A glutamate on an exposed strand marks this site on the target, an ACT domain-containing protein from Flavobacteriaceae. Beside it lie a glycine-rich stretch and a helix bearing lysines. The binder is an antibody Fv, and its structures and binding are predicted by computation, never measured in an assay.

Target: MNEELSKVVVTLNNKKGIDGLLNTAERFGATQITNYEGIGGRPVFEFSIVAAKEDKFAAALKSEFVDVTAKK

Starting binder: VH: EVQLVESGAEVKKPGASVKVSCKASGYTYKYYGIHWVRQAPGQRLEWMGWISFYFGNAKYSQKFQDRVTITRDTSASTAYMELSSLRSEDTAIYYCARPDNDYDDDDDDDDDEALEYWGQGTLVTVSS VL: QSALTQPASVSGSPGQSITISCTGTSSNIGNYDYVSWFQQHPGKAPKLMLYDVSKRPSGVSSRFSGSKSGNTASLTISGLQAEDEADYYCSSNTDDGRRVFGGGTKLTVL

Predicted starting complex, target first:
Amino acid sequence: MNEELSKVVVTLNNKKGIDGLLNTAERFGATQITNYEGIGGRPVFEFSIVAAKEDKFAAALKSEFVDVTAKK
Amino acid sequence: EVQLVESGAEVKKPGASVKVSCKASGYTYKYYGIHWVRQAPGQRLEWMGWISFYFGNAKYSQKFQDRVTITRDTSASTAYMELSSLRSEDTAIYYCARPDNDYDDDDDDDDDEALEYWGQGTLVTVSS
Amino acid sequence: QSALTQPASVSGSPGQSITISCTGTSSNIGNYDYVSWFQQHPGKAPKLMLYDVSKRPSGVSSRFSGSKSGNTASLTISGLQAEDEADYYCSSNTDDGRRVFGGGTKLTVL
Repeated sequence: MNEELSKVVVTLNNKKGIDGLLNTAERFGATQITNYEGIGGRPVFEFSIVAAKEDKFAAALKSEFVDVTAKK
Repeated sequence: EVQLVESGAEVKKPGASVKVSCKASGYTYKYYGIHWVRQAPGQRLEWMGWISFYFGNAKYSQKFQDRVTITRDTSASTAYMELSSLRSEDTAIYYCARPDNDYDDDDDDDDDEALEYWGQGTLVTVSS
Repeated sequence: QSALTQPASVSGSPGQSITISCTGTSSNIGNYDYVSWFQQHPGKAPKLMLYDVSKRPSGVSSRFSGSKSGNTASLTISGLQAEDEADYYCSSNTDDGRRVFGGGTKLTVL
């Protein structure tokens, strides 16, 4: 039982990045928990992901997007 | 052009609920949100909450979170705000609003997060 | 009541410049550049005049300008006209991603 889940919180600079973010999340099997407008009205998405994939997912987000926070 | 058209004025008694609708039309980027802002007579604007139209989840101000529910119907391009347990101090004009989220070109100015489009407002009167 | 503080009223004569202040905290104004300003005439919905402190939407006169210093944002209207007589609201986000408005300022021309 054995798959531990981790939560990754992602803030985008603007809404233009949403399609790209969702595509990246799909590639890593990350499931969207929620979204909202964060500080400045910027889109925020929270994902659940298998913990073993978290570091690779976070690295991909950092290479593709500006503001990434990974936390459980 | 984006237009937001709200439902008509309502008269309610204390303890009742009200549901205001906001129909969006015009070009709309897929991931837009609808905000709800109210204004009591002679008073300031108050942010009540927001809904992600595409995803369907909502976020509320702390003041209203126990009494407000924001929903949407994607087939009707319509958002709803329902306020329950009405009091006389809930007498106000209820606005829906959204940012300019036109994602059809490379111009960064089209991607602002400020509330550019507003409905005409719905007067809700709560009288005993 | 409001997390953002504005003067209740300001006044000016046609052709003059006036400034409306909007004071908050580091968490909603000082650390971020997301202040918006709205104009509201009686019986009308608010109209966005400025966003991101100083940017104007298409169709807004360059007589409207904005700035920020510390925890205080300012709206300046130059070349004041009778049509500028309205209520003015500032707005920003809080650290938790919710929006807040100022208490509003009634601008009287003459």

Numbering runs sequentially along each chain. Binder residues are marked heavy or light, and the rest belong to the target. The glutamate, E37, starts out hydrogen-bonded to heavy H35 and heavy W50 and in a salt bridge with light R99. Each variant is compared with its parent, the best design so far.

For the variant with heavy F to M at position 55 and heavy Y to H at position 103, the interface is predicted to bind worse. In the parent, heavy F55 rests against L22, Q32, N35 and F45, and heavy Y103 against K16. Both replacements offer less aromatic surface, but the variant's placement is uncertain and neither can be blamed alone.

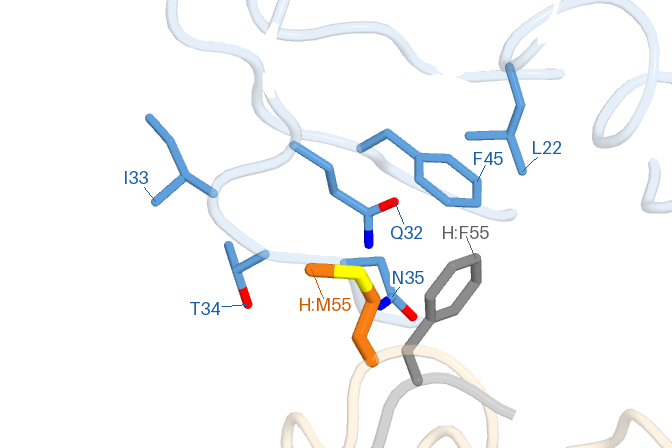
Heavy F to M at position 55, overlaid on the parent's pose near L22, Q32, N35 and F45, with the old side chain gray, the new one orange and target residues blue. In every panel, a dashed line is a polar contact in that particular model; the discussion ignores those that don't recur across predictions.

With light Y to F at position 32 and light N to Q at position 93, the binder likely ranks below the parent. Light Y32 leans on I39, while light N93 hydrogen-bonds to the backbone of G38 and G40. No reliable pose emerges, though a longer amide could plausibly overshoot those backbone partners.

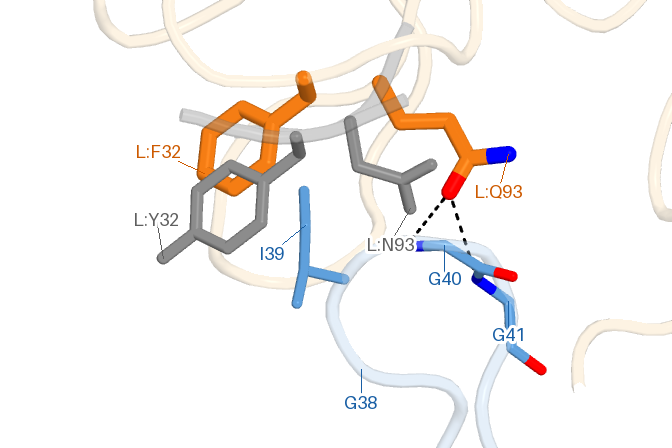
Light Y to F at position 32 and N to Q at position 93, beside G38, I39 and G40.

Provided heavy S to G at position 52 and heavy Y to R at position 103 are present, the predicted hold on the target loosens. Glycine lacks the hydroxyl that bonds to N35, and arginine may bring positive charge near K16. Either could matter, as the new arrangement is unresolved.

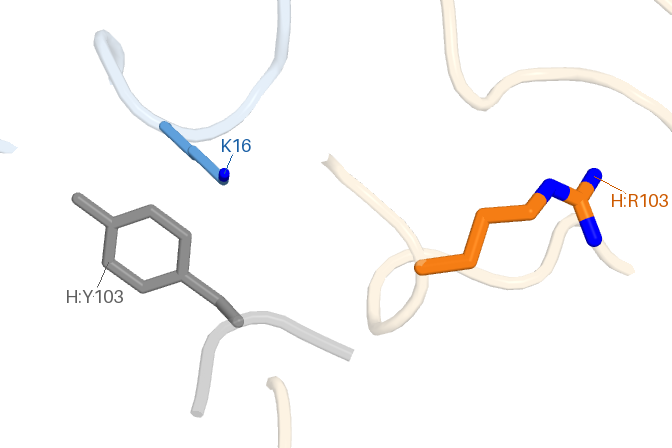
Heavy Y to R at position 103, overlaid on the parent's pose near K16.

The next variant carries heavy Y to F at position 29 and light R to W at position 99, and is the weaker binder in the model. Phenylalanine keeps the ring that lies against K15, whereas tryptophan cannot form the salt bridge to E37. The latter seems the greater disturbance, but the mutations are not separated and the pose is doubtful.

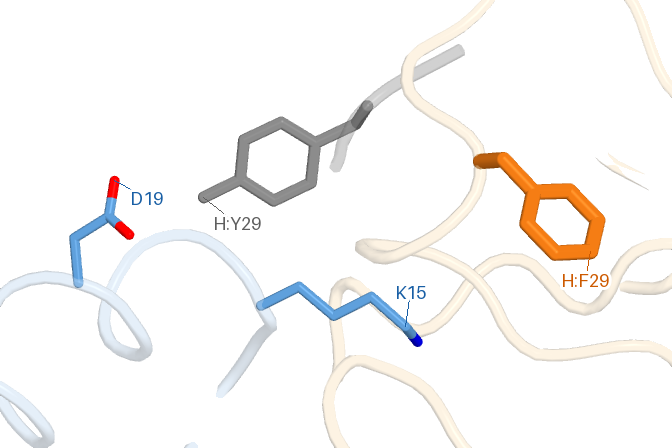
Heavy Y to F at position 29, overlaid on the parent's pose near K15 and D19.

Heavy F to L at position 55 produces looser predicted binding. This lone mutation leaves no dependable pose, which suggests that the patch around L22 and F45 needs the shape of a flat ring as well as hydrophobicity.

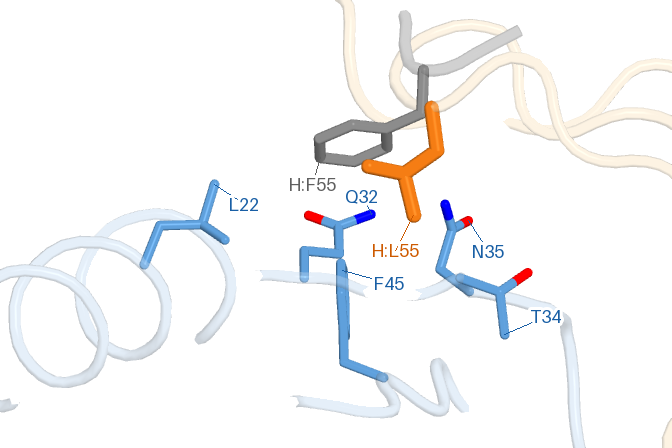
Heavy F to L at position 55, overlaid on the parent's pose near L22, N35 and F45.

Light S to D at position 27 and light D to E at position 95 together boost predicted affinity. Light position 27 makes no lasting contact in either form. Light D95 only grazes I39, but the longer glutamate packs against it, a plausible though unisolated source of the gain. Heavy Y31 leaves L22 and gains a backbone hydrogen bond with K15, while heavy E113 loses both its salt bridge to K15 and its unfavorable closeness to E37. This variant becomes the parent.

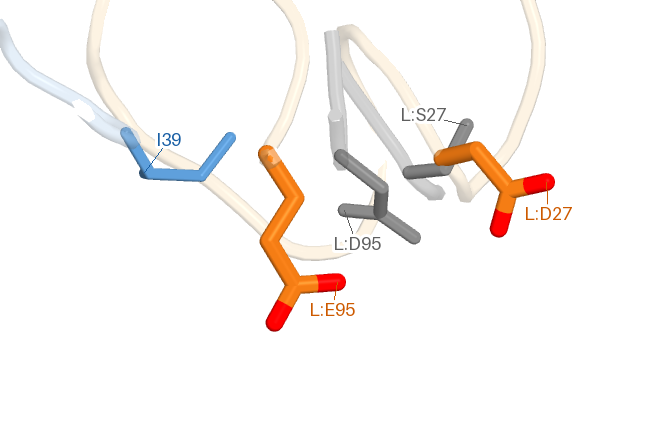
Light S to D at position 27 and D to E at position 95, with target I39.

For light Y to L at position 34, the modelled interface binds far worse. The tyrosine covers I39 and G40, and without it the binder finds no convincing placement. A broad ring probably suits the exposed backbone at a glycine better than a branched side chain does.

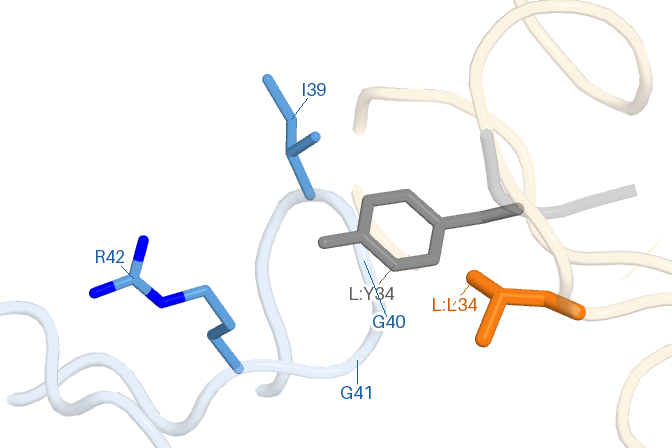
Light Y to L at position 34, beside I39, G40 and R42.

With heavy W to R at position 50, the binder likely ranks far below the parent. Tryptophan packs against Y36 and E37 and hydrogen-bonds to the latter. Arginine could in principle pair with the glutamate, yet no trustworthy pose results, so the rigid indole seems to matter more than opposite charge.

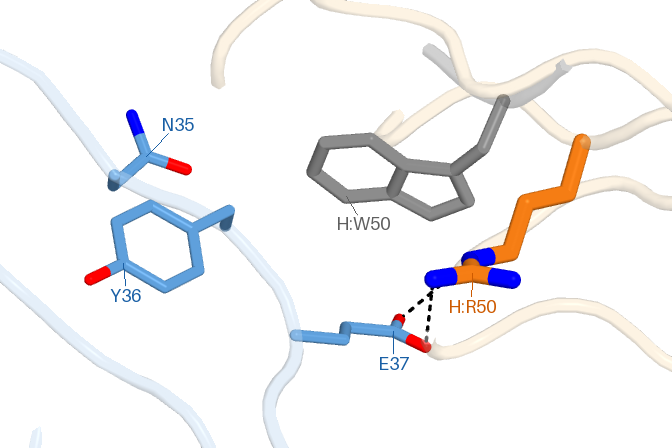
Heavy W to R at position 50, beside N35, Y36 and E37.

Given heavy P to R at position 99, the computed hold tightens greatly. Proline has no consistent contact, whereas the arginine makes a backbone hydrogen bond with K15. Heavy S52 now bonds to N35, heavy N57 to T34, and light Y34 packs on R42. Lost are the backbone bond of heavy Y31, the contact of heavy E113 with G40, and the salt bridge of light R99 to E37. The gain may reflect a resettling of the whole interface, and the mutation is carried forward.

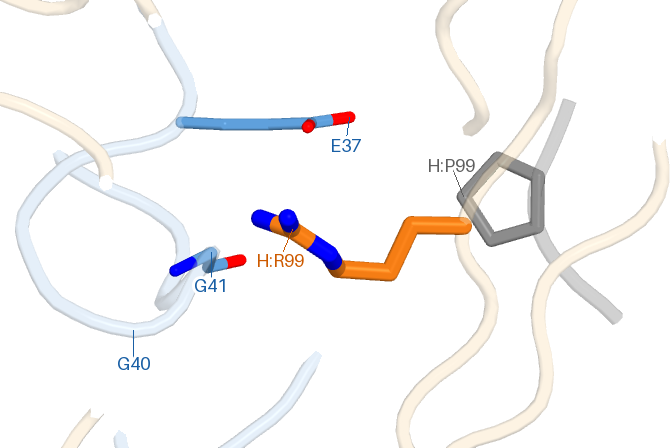
Heavy P to R at position 99, near E37, G40 and G41.

Built with heavy Y to W at position 29 and heavy R to S at position 99, the following variant is predicted to be the weaker binder. Tryptophan packs on K15, where tyrosine only brushed K16, but serine loses the backbone bond and merely skims K15 and E37. The link from heavy S52 to N35 goes, as do those from light Y34 and light D52 to R42, while light R99 regains E37. This partial reversal hints that arginine does more than displace proline, although the tryptophan clouds the comparison.

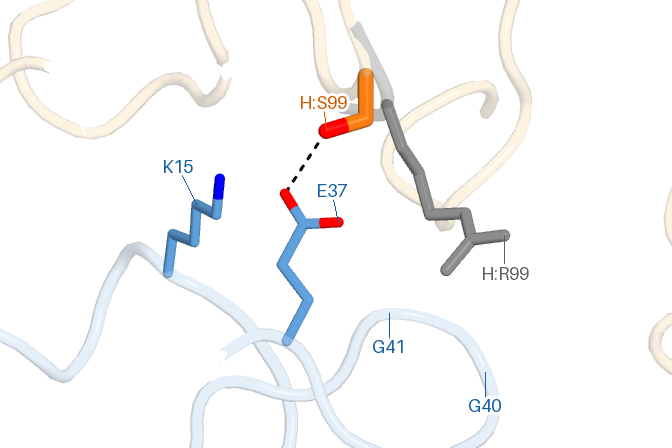
Heavy R to S at position 99, near K15, E37 and G40.

Light Y to E at position 34 with light D to Y at position 96 produces far looser predicted binding and no credible pose. Light D96 scarcely reaches Y36, but light Y34 spans I39, G40 and R42. As with leucine, losing the ring is the likely cost, even with a charge complementary to R42.

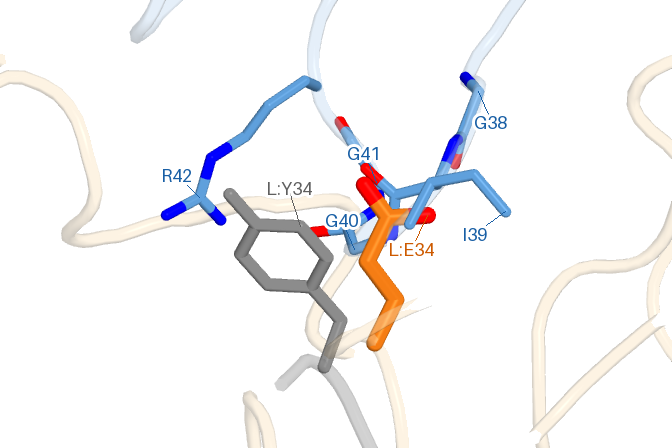
Light Y to E at position 34, overlaid on the parent's pose near I39, G40 and R42.

Heavy Y to Q at position 31, Y to K at position 32 and D to F at position 102 severely compromise predicted affinity. In the parent, heavy Y31 packs on I18, D19 and L22 and bonds to D19, heavy Y32 grazes K15, and heavy D102 pairs with K16. The variant gives up rings and adds net positive charge by the lysines, but its uncertain placement prevents ranking these causes.

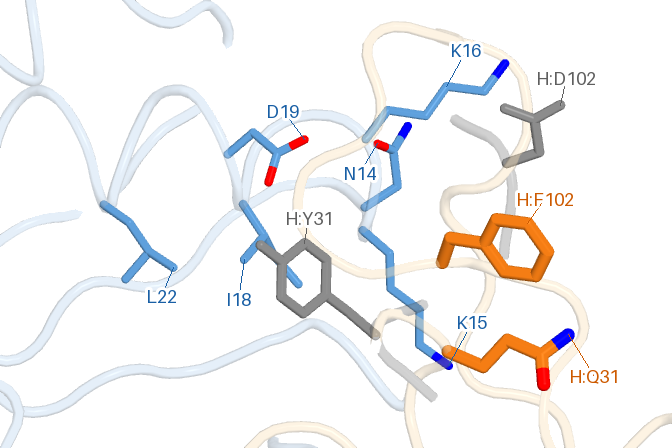
Heavy Y to Q at position 31 and D to F at position 102, overlaid on the parent's pose near K16, I18, D19 and L22.

For heavy F to W at position 55, heavy D to S at position 104 and light G to R at position 97, the interface is expected to bind far worse. Heavy D104 lightly touches N13 and N14, as light G97 does Y36 and E37. Tryptophan may be too bulky for the patch at L22 and F45, but with other mutations and no firm pose this remains conjecture.

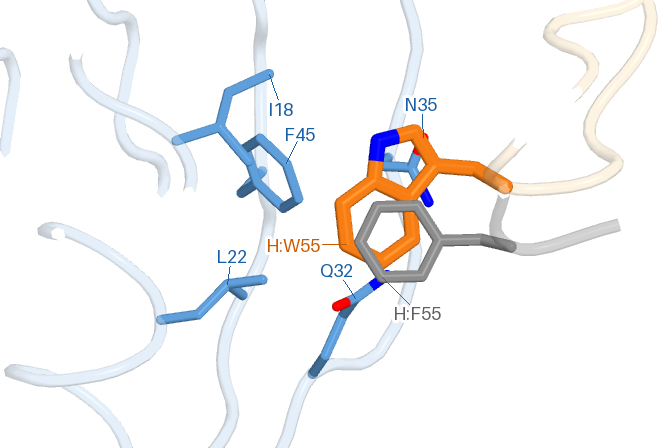
Heavy F to W at position 55, beside L22, Q32, N35 and F45.

With heavy N to D at position 101, D to G at position 102 and A to P at position 114, the binder likely ranks above the parent. Heavy N101 only skims its surroundings, whereas aspartate packs on N14 and K15 and hydrogen-bonds to the K15 backbone. Glycine gives up the salt bridge to K16, and heavy position 114 stays out of steady contact. The aspartate is the visible gain, though glycine and proline may help shape the loop. All are kept.

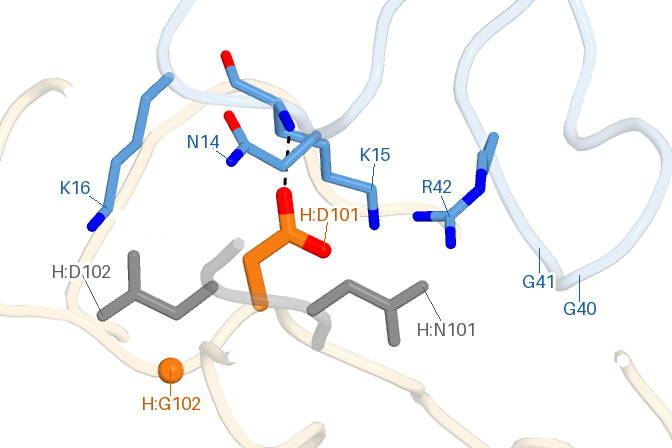
Heavy N to D at position 101 and D to G at position 102, near N14, K15 and K16.

Provided light T to I at position 94 is present, the predicted hold loosens sharply. Threonine grazes E37, G38 and I39, and isoleucine still grazes the last two. So small a change in contacts does not explain the drop.

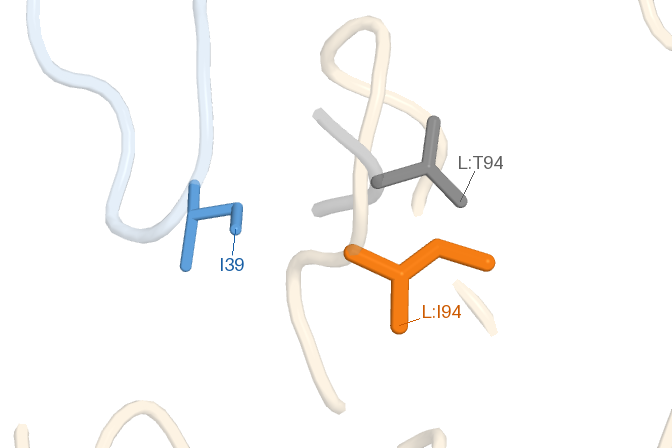
Light T to I at position 94, beside I39.

The best design therefore carries light D27 and E95 with heavy R99, D101, G102 and P114. It is predicted to bind far better than the start, with a confidently modelled interface.

Final binder: VH: EVQLVESGAEVKKPGASVKVSCKASGYTYKYYGIHWVRQAPGQRLEWMGWISFYFGNAKYSQKFQDRVTITRDTSASTAYMELSSLRSEDTAIYYCARRDDGYDDDDDDDDDEPLEYWGQGTLVTVSS VL: QSALTQPASVSGSPGQSITISCTGTSDNIGNYDYVSWFQQHPGKAPKLMLYDVSKRPSGVSSRFSGSKSGNTASLTISGLQAEDEADYYCSSNTEDGRRVFGGGTKLTVL

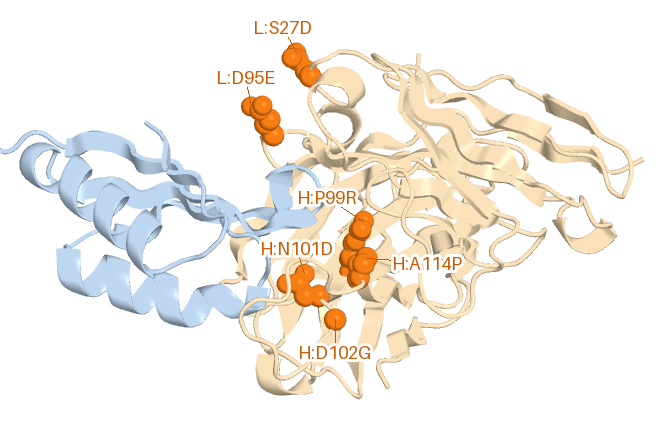
The final complex, with the target pale blue, the binder pale orange and side chains that differ from the start as orange spheres.

The predictions favor aromatic anchors: heavy F55 on L22 and F45, heavy W50 on Y36 and E37, and light Y34 over I39, G40 and R42. Heavy Y31 on I18 and D19 also looks worth keeping, on less direct evidence. Along the strand, the best model uses hydrogen bonds from heavy H35 to E37, heavy N57 to T34 and N35, and light N93 to the backbone, with light Y32 and E95 against I39.

At the lysines, the predictions favor heavy R99 and D101 making backbone-mediated bonds with K15, while heavy D104 and D112 pair with K16. They argue against trading the anchor rings for aliphatic or charged side chains, even where charges look complementary, and against isoleucine in place of light T94.